Interviewer: The starting design is a nanobody against flavodoxin from Inconstantimicrobium porci, or possibly one domain of it.

Target: MRCHMKKICIIYWSCGGAVETLAKEMKKTAESLGESVLMKNVQDAEMVDVSDAEVIVLGSPSMNDGMIEQYDMEPFVDNLKNLKNKDKQVILYGTCAFSEDDFLDVWEKRLTDYGFNVVGKIAIKDSGSEEEIRMCRNIIGENC

Nanobody: EVQLVESGGGLVQAGGSLRLSCVASGIIIENYIMAWYRQPPGNERDWVATIKPSGTRYADSVKGRFTVSRDNAKNTLYLQMNSLEPEDTATYYCWDLYYDIWGQGTLVTVSS

Backbone model:
Amino acid sequence: MRCHMKKICIIYWSCGGAVETLAKEMKKTAESLGESVLMKNVQDAEMVDVSDAEVIVLGSPSMNDGMIEQYDMEPFVDNLKNLKNKDKQVILYGTCAFSEDDFLDVWEKRLTDYGFNVVGKIAIKDSGSEEEIRMCRNIIGENC
Amino acid sequence: EVQLVESGGGLVQAGGSLRLSCVASGIIIENYIMAWYRQPPGNERDWVATIKPSGTRYADSVKGRFTVSRDNAKNTLYLQMNSLEPEDTATYYCWDLYYDIWGQGTLVTVSS
Repeated sequence: MRCHMKKICIIYWSCGGAVETLAKEMKKTAESLGESVLMKNVQDAEMVDVSDAEVIVLGSPSMNDGMIEQYDMEPFVDNLKNLKNKDKQVILYGTCAFSEDDFLDVWEKRLTDYGFNVVGKIAIKDSGSEEEIRMCRNIIGENC
Repeated sequence: EVQLVESGGGLVQAGGSLRLSCVASGIIIENYIMAWYRQPPGNERDWVATIKPSGTRYADSVKGRFTVSRDNAKNTLYLQMNSLEPEDTATYYCWDLYYDIWGQGTLVTVSS
């Protein structure tokens, strides 16, 4: 029996850039595969959105100092450490700010230390190229 | 270039069976996530089944009646349709997730 849960929750920070475009592509892909998806800008997201899902996709651009977006995404991610059920698969993605930007590796370590299982990372270096779009489709497909 | 070509559609009596084929070129289907869809006359495309290297999933409306499989040596995806009902009448499409490429479709008509 299907519960009222969304299988996949996509939470991102963006103002119409590549991070949002890829969130939409991943949502479309998951729905094409018959999965229920919740997609929210992080400003609208709540902890229950994460708690109710099996797969969590988090997206942020890297800021100039190699950190995730600091005003909305950072506090949301900080609050994830308090989530009771961390038996979830996490996918991280986002746009790199510079060459050799390792912000997704730092983000992965942080979420792993919180107790989450990070199953994928997609560093966007070419403004959402066709190949980067395909990588996003594939990682969603693998984890649905 | 990636191409998918469906075949095997036709007219079949209710309760009958039919096997659809989707021949792929430009990809080695063994490594790809692929799906079958159908579009009933005058309606939107509906998801039917997905095949991944790790397993298969089916829409509730076809579970137990339809089976997706692949023959890697022939680079071909199959949809075995059993216990067909008039509601299964549709154009059936093969889809590749990675490239987001569709075949041209093959028509299945189930008569009572």

How does it sit?

Designer: Mostly against two helical stretches. Numbering each chain sequentially, the binder's framework Y37 and W47 and its CDR2 T50 and R57 meet target S32 through E35. Binder I33 and K52 lie by the target's C-terminus, while CDR3 reaches from target T29 across to E131, R134, R137 and N138. All structures and outcomes here are computed, not measured.

Interviewer: Take I33→K in CDR1. The isoleucine rests on target G141 and E142.

Designer: Predicted binding is much weaker, and the variant has no reliable pose. Despite the nearby glutamate, this spot may need a compact hydrophobic group more than a long, charged one. The starting design remains our reference.

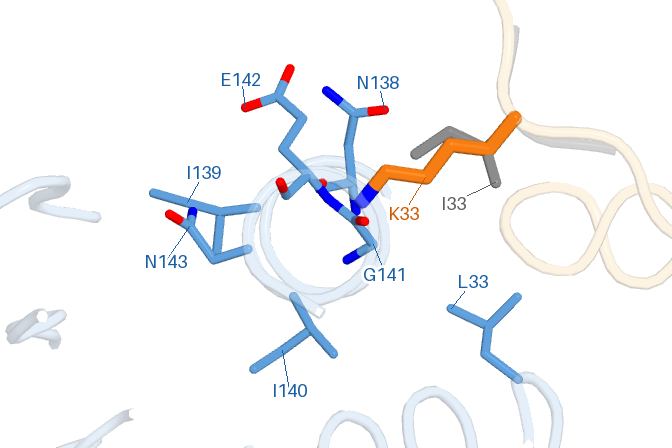
I33→K overlaid on the earlier pose near target G141 and E142, with the old side chain gray, the new one orange and target residues blue. These views use one predicted model apiece and draw its polar contacts as dashes; some don't hold up in repeat predictions, and the text doesn't count them.

Interviewer: What about I33→Y with W95→Y? That tryptophan only grazes target S32 and L33.

Designer: The pair is predicted to be strongly deleterious. The binder cannot be placed with confidence. A ring at 33 might crowd the target, but either change could be responsible.

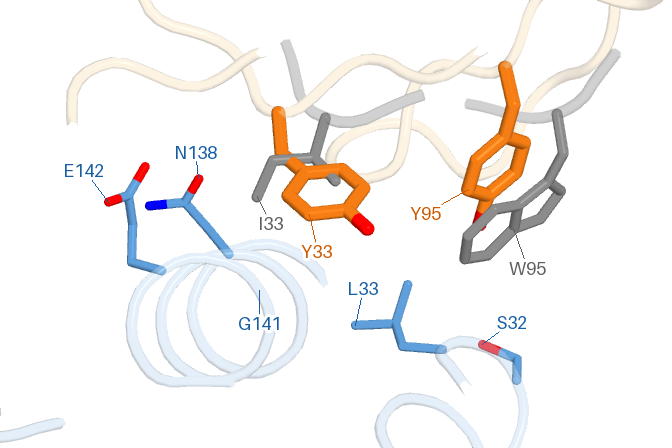
I33→Y and W95→Y beside target S32, L33, G141 and E142.

Interviewer: And I33→H with Y98→K? The tyrosine hydrogen-bonds to target E131, lies against R134 and N138, and bonds to R137 through its backbone.

Designer: Predicted binding falls sharply, leaving no trustworthy pose. Lysine would bring positive charge near the target's arginines, though its effect is inseparable from losing the isoleucine.

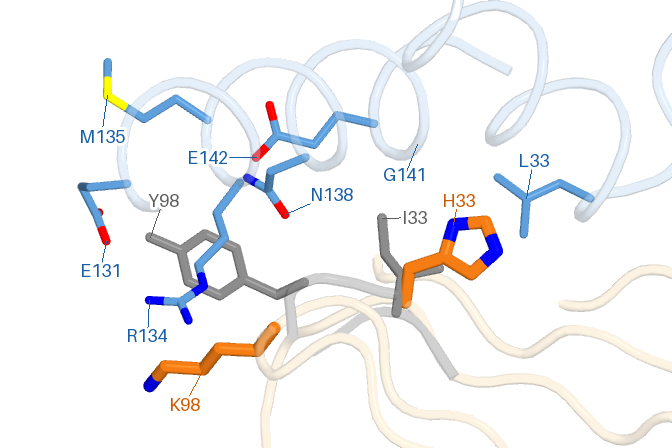
Y98→K and I33→H overlaid on the earlier pose, near target E131, R134, G141 and E142.

Interviewer: Suppose that same tyrosine changes alone, Y98→V.

Designer: Predicted binding is weaker. Valine keeps the backbone bond and contact with target R134 and N138, but loses E131. Elsewhere, binder P53 meets target E142 and binder D100 pairs with target K28, while binder W47 and T50 lose their packing. A small side chain probably covers too little of this helix.

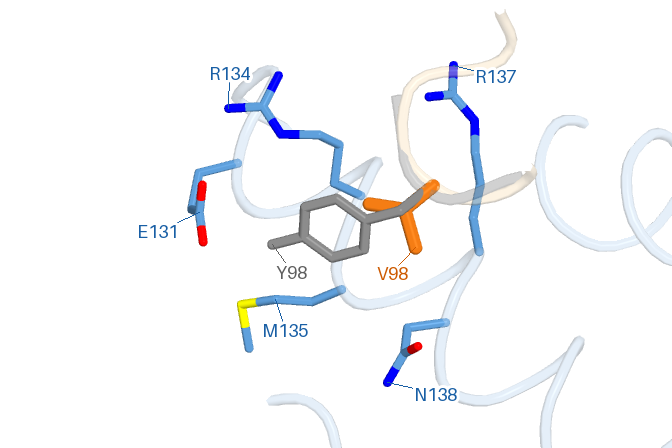
Y98→V among target E131, R134, R137 and N138.

Interviewer: How about Y99→A with D100→E? Y99 leans on target R134, and D100 just brushes target R137.

Designer: Together they are predicted to be deleterious. Glutamate forms a salt bridge with R137, but alanine has no lasting contact. Binder L97 also loses target T29 and L33, and binder Y98 loses E131. The salt bridge and some new CDR1 and CDR2 contacts apparently fail to compensate.

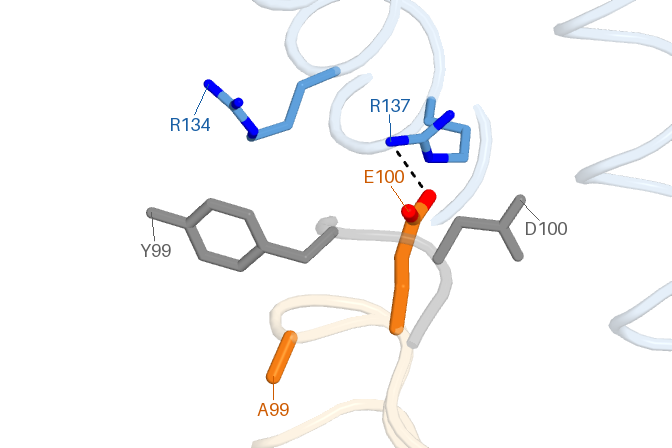
D100→E and Y99→A beside target R134 and R137.

Interviewer: What does Y98→W do, replacing the tyrosine that bonds to target E131?

Designer: It is predicted to be beneficial, and becomes the reference. Tryptophan gives up that bond but keeps the other contacts and adds target M135, so its broader ring plausibly covers more of the helix. Binder L97 trades target T29 and L33 for N138, and binder R57 gains packing against target E35.

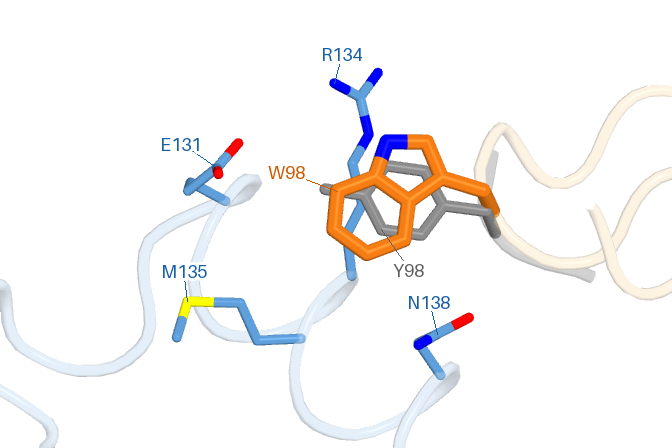
Y98→W among target E131, R134, M135 and N138.

Interviewer: Consider I33→L with L97→P. I33 sits on target G141 and E142; L97 touches target R137 and N138, with a backbone bond to R137.

Designer: Predicted binding is far weaker, with no dependable pose. Proline restricts the loop and lacks an amide hydrogen, while leucine branches differently from isoleucine. Either could spoil the fit.

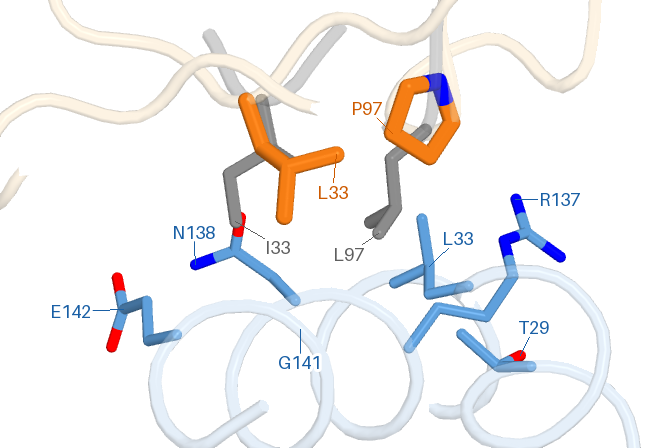
L97→P and I33→L overlaid on the earlier pose, near target R137, N138, G141 and E142.

Interviewer: And K52→N with Y99→F? The lysine hydrogen-bonds to the backbone of target E142 and C144, and the tyrosine rests on target R134.

Designer: This variant has weaker predicted binding. Asparagine only skims G141 and E142, probably being too short to make lysine's bonds. Phenylalanine hardly meets R134, so both changes may contribute.

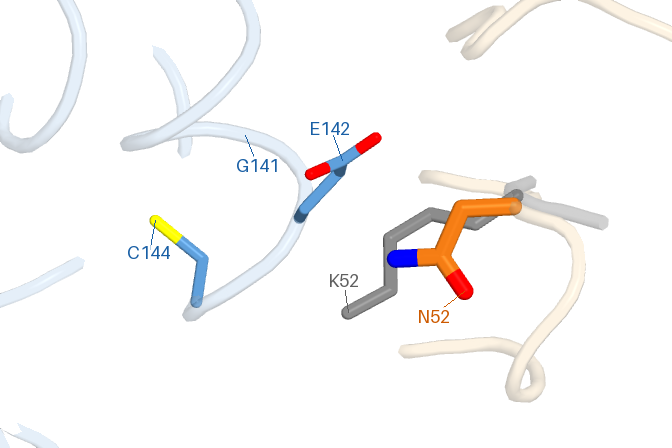
K52→N near target G141, E142 and C144.

Interviewer: What if K52→M replaces that lysine, and L97→Y replaces the leucine against target R137 and N138?

Designer: The combination is predicted to be highly deleterious, and its placement is uncertain. Methionine cannot donate lysine's hydrogen bonds, and tyrosine may be too bulky at 97. Neither explanation is isolated.

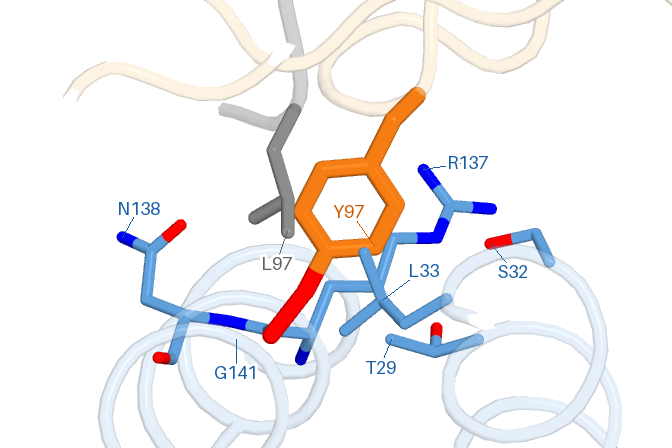
L97→Y near target T29, L33, R137 and N138.

Interviewer: Take R57→A. The arginine bonds to the backbone of target L33, forms a salt bridge with E35, and packs against E35 and C144.

Designer: Predicted binding drops steeply. Alanine makes no persistent contact, and small adjustments elsewhere do not rescue it. Since this is a lone change, it suggests that arginine's reach, charge and hydrogen bonding anchor the binder to this target loop.

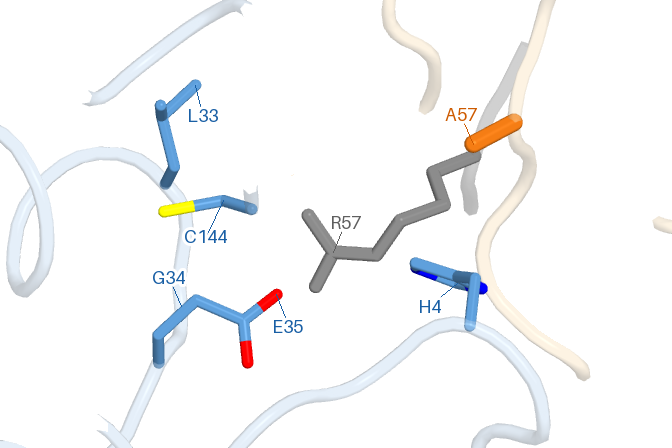
R57→A beside target L33, G34, E35 and C144.

Interviewer: How does I33→L fare with W98→F? They replace the contact with target G141 and E142, and the ring covering target R134, M135 and N138.

Designer: Much weaker binding is predicted, without a credible pose. Phenylalanine offers neither tryptophan's area nor tyrosine's hydroxyl. But both variants containing I33→L lose their pose, so phenylalanine cannot be singled out.

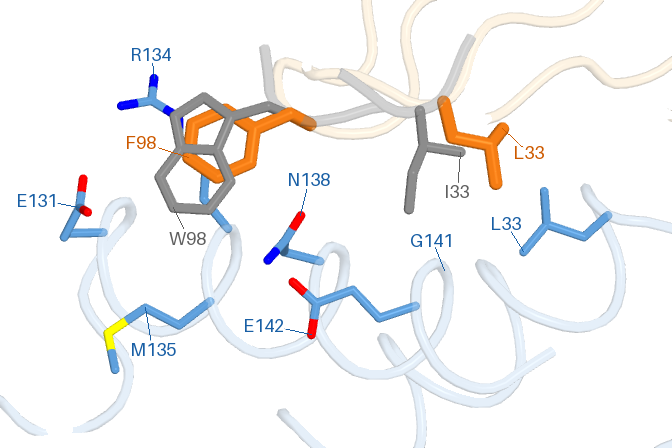
W98→F and I33→L near target R134, M135, G141 and E142.

Interviewer: What about W95→F with D100→W? W95 grazes target L33, and D100 scarcely reaches target R137.

Designer: Predicted binding is stronger, so both carry forward into the reference. W100 spreads across target K28, T29, S32 and R137, while F95 has no regular contact. Binder L97 regains target T29 and L33, losing N138 and its backbone bond. The large ring bridging both helices is the likely benefit, though the changes come together.

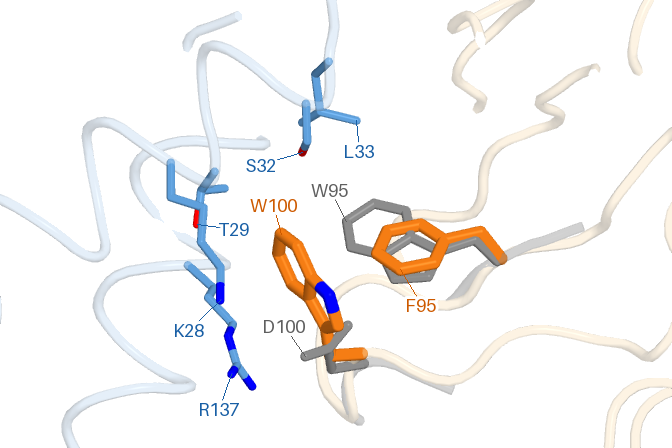
D100→W and W95→F near target K28, T29, S32, L33 and R137.

Interviewer: Now R57→Y with W100→F, replacing the arginine at target L33, E35 and C144 and that bridging tryptophan?

Designer: The prediction is strongly deleterious, and no convincing pose emerges. Tyrosine cannot form the salt bridge, which might suffice to explain it. Whether a smaller ring works at 100 remains open.

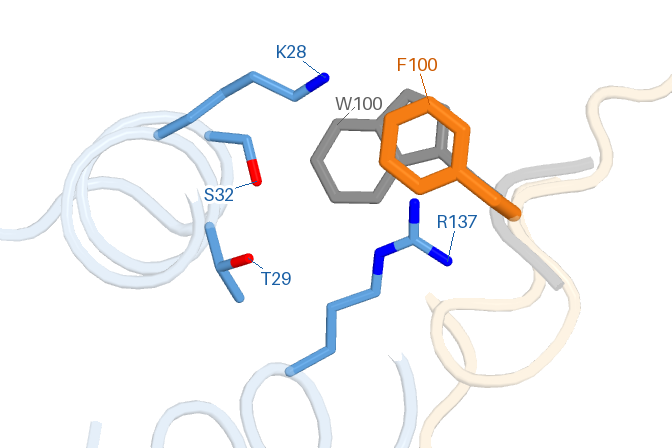
W100→F overlaid on the earlier pose, beside target K28, T29, S32 and R137.

Interviewer: And I28→D with W98→Y? Binder I28 has no steady contact, while W98 covers target R134, M135 and N138.

Designer: This pair is predicted to be beneficial and becomes the reference. Tyrosine recovers the bond to target E131 and gives up M135, and binder R57 loses target C144. D28 stays off the interface. Since tryptophan outperforms tyrosine earlier, the contacts do not explain this gain. The aspartate, or the different background with F95 and W100, could matter.

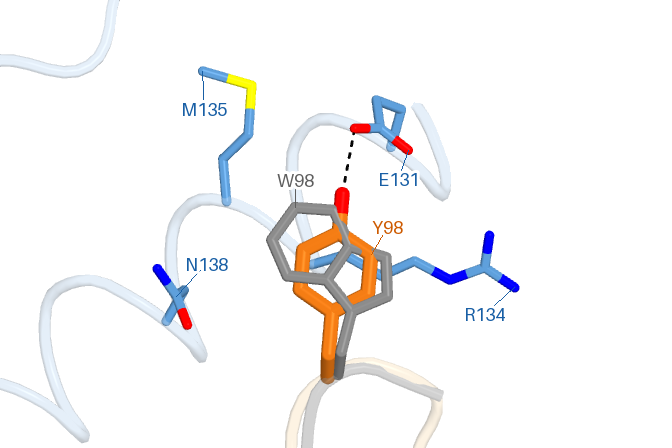
W98→Y among target E131, R134, M135 and N138.

Interviewer: Suppose R57→Y comes with L97→M. R57 holds target L33 and E35, and L97 nestles against target T29, L33 and R137.

Designer: Predicted binding is greatly weakened, and the pose is unresolved. Losing the arginine is again a plausible cause, so this says little about methionine.

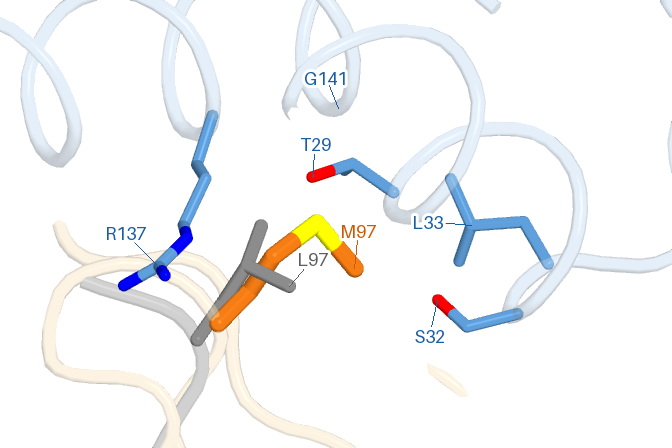
L97→M near target T29, S32, L33 and R137.

Interviewer: What about L97→F with W100→S? Both old residues touch target T29 and R137; the leucine also meets L33, and the tryptophan K28 and S32.

Designer: They are predicted to be severely deleterious, with no reliable placement. Serine removes the broad ring, and phenylalanine may crowd the space leucine occupies. The reference stands.

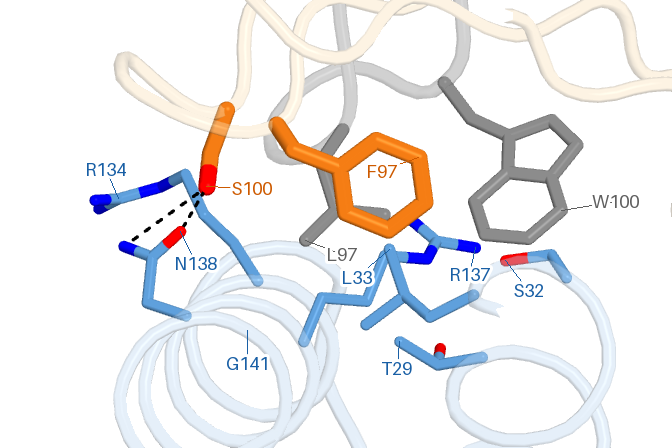
L97→F and W100→S near target T29, S32, L33 and R137.

Interviewer: Which design comes out best overall?

Designer: The one carrying I28→D, W95→F and D100→W, with tyrosine restored at 98. Its modelled interface is confident, and its predicted binding is much stronger than the starting design's.

Final sequence: EVQLVESGGGLVQAGGSLRLSCVASGIDIENYIMAWYRQPPGNERDWVATIKPSGTRYADSVKGRFTVSRDNAKNTLYLQMNSLEPEDTATYYCFDLYYWIWGQGTLVTVSS

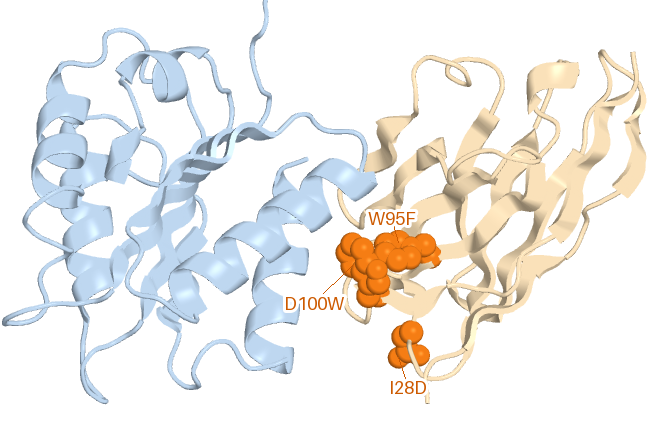
The final complex, with the target pale blue, the binder pale orange and side chains that differ from the start as orange spheres.

Interviewer: So what does this target want from a binder?

Designer: The predictions favor broad aromatic contact with its helices, flanked by long, positively charged side chains. In CDR3, that means tyrosine or tryptophan at 98 against target R134 and N138, Y99 on target R134, and W100 spanning target K28, T29, S32 and R137. Binder R57 should pair with target E35, and binder K52 should reach the target's C-terminal backbone. Framework Y37 and W47 cover target S32 through G34, though neither is varied.

They also favor keeping the binder's aliphatic I33 and L97. Every variant altering either loses its pose, although only I33→K is a lone change. Avoid lysine at 33, shrinking 98 to valine or removing the arginine at 57, and be wary of giving up aromatic packing in exchange for a salt bridge.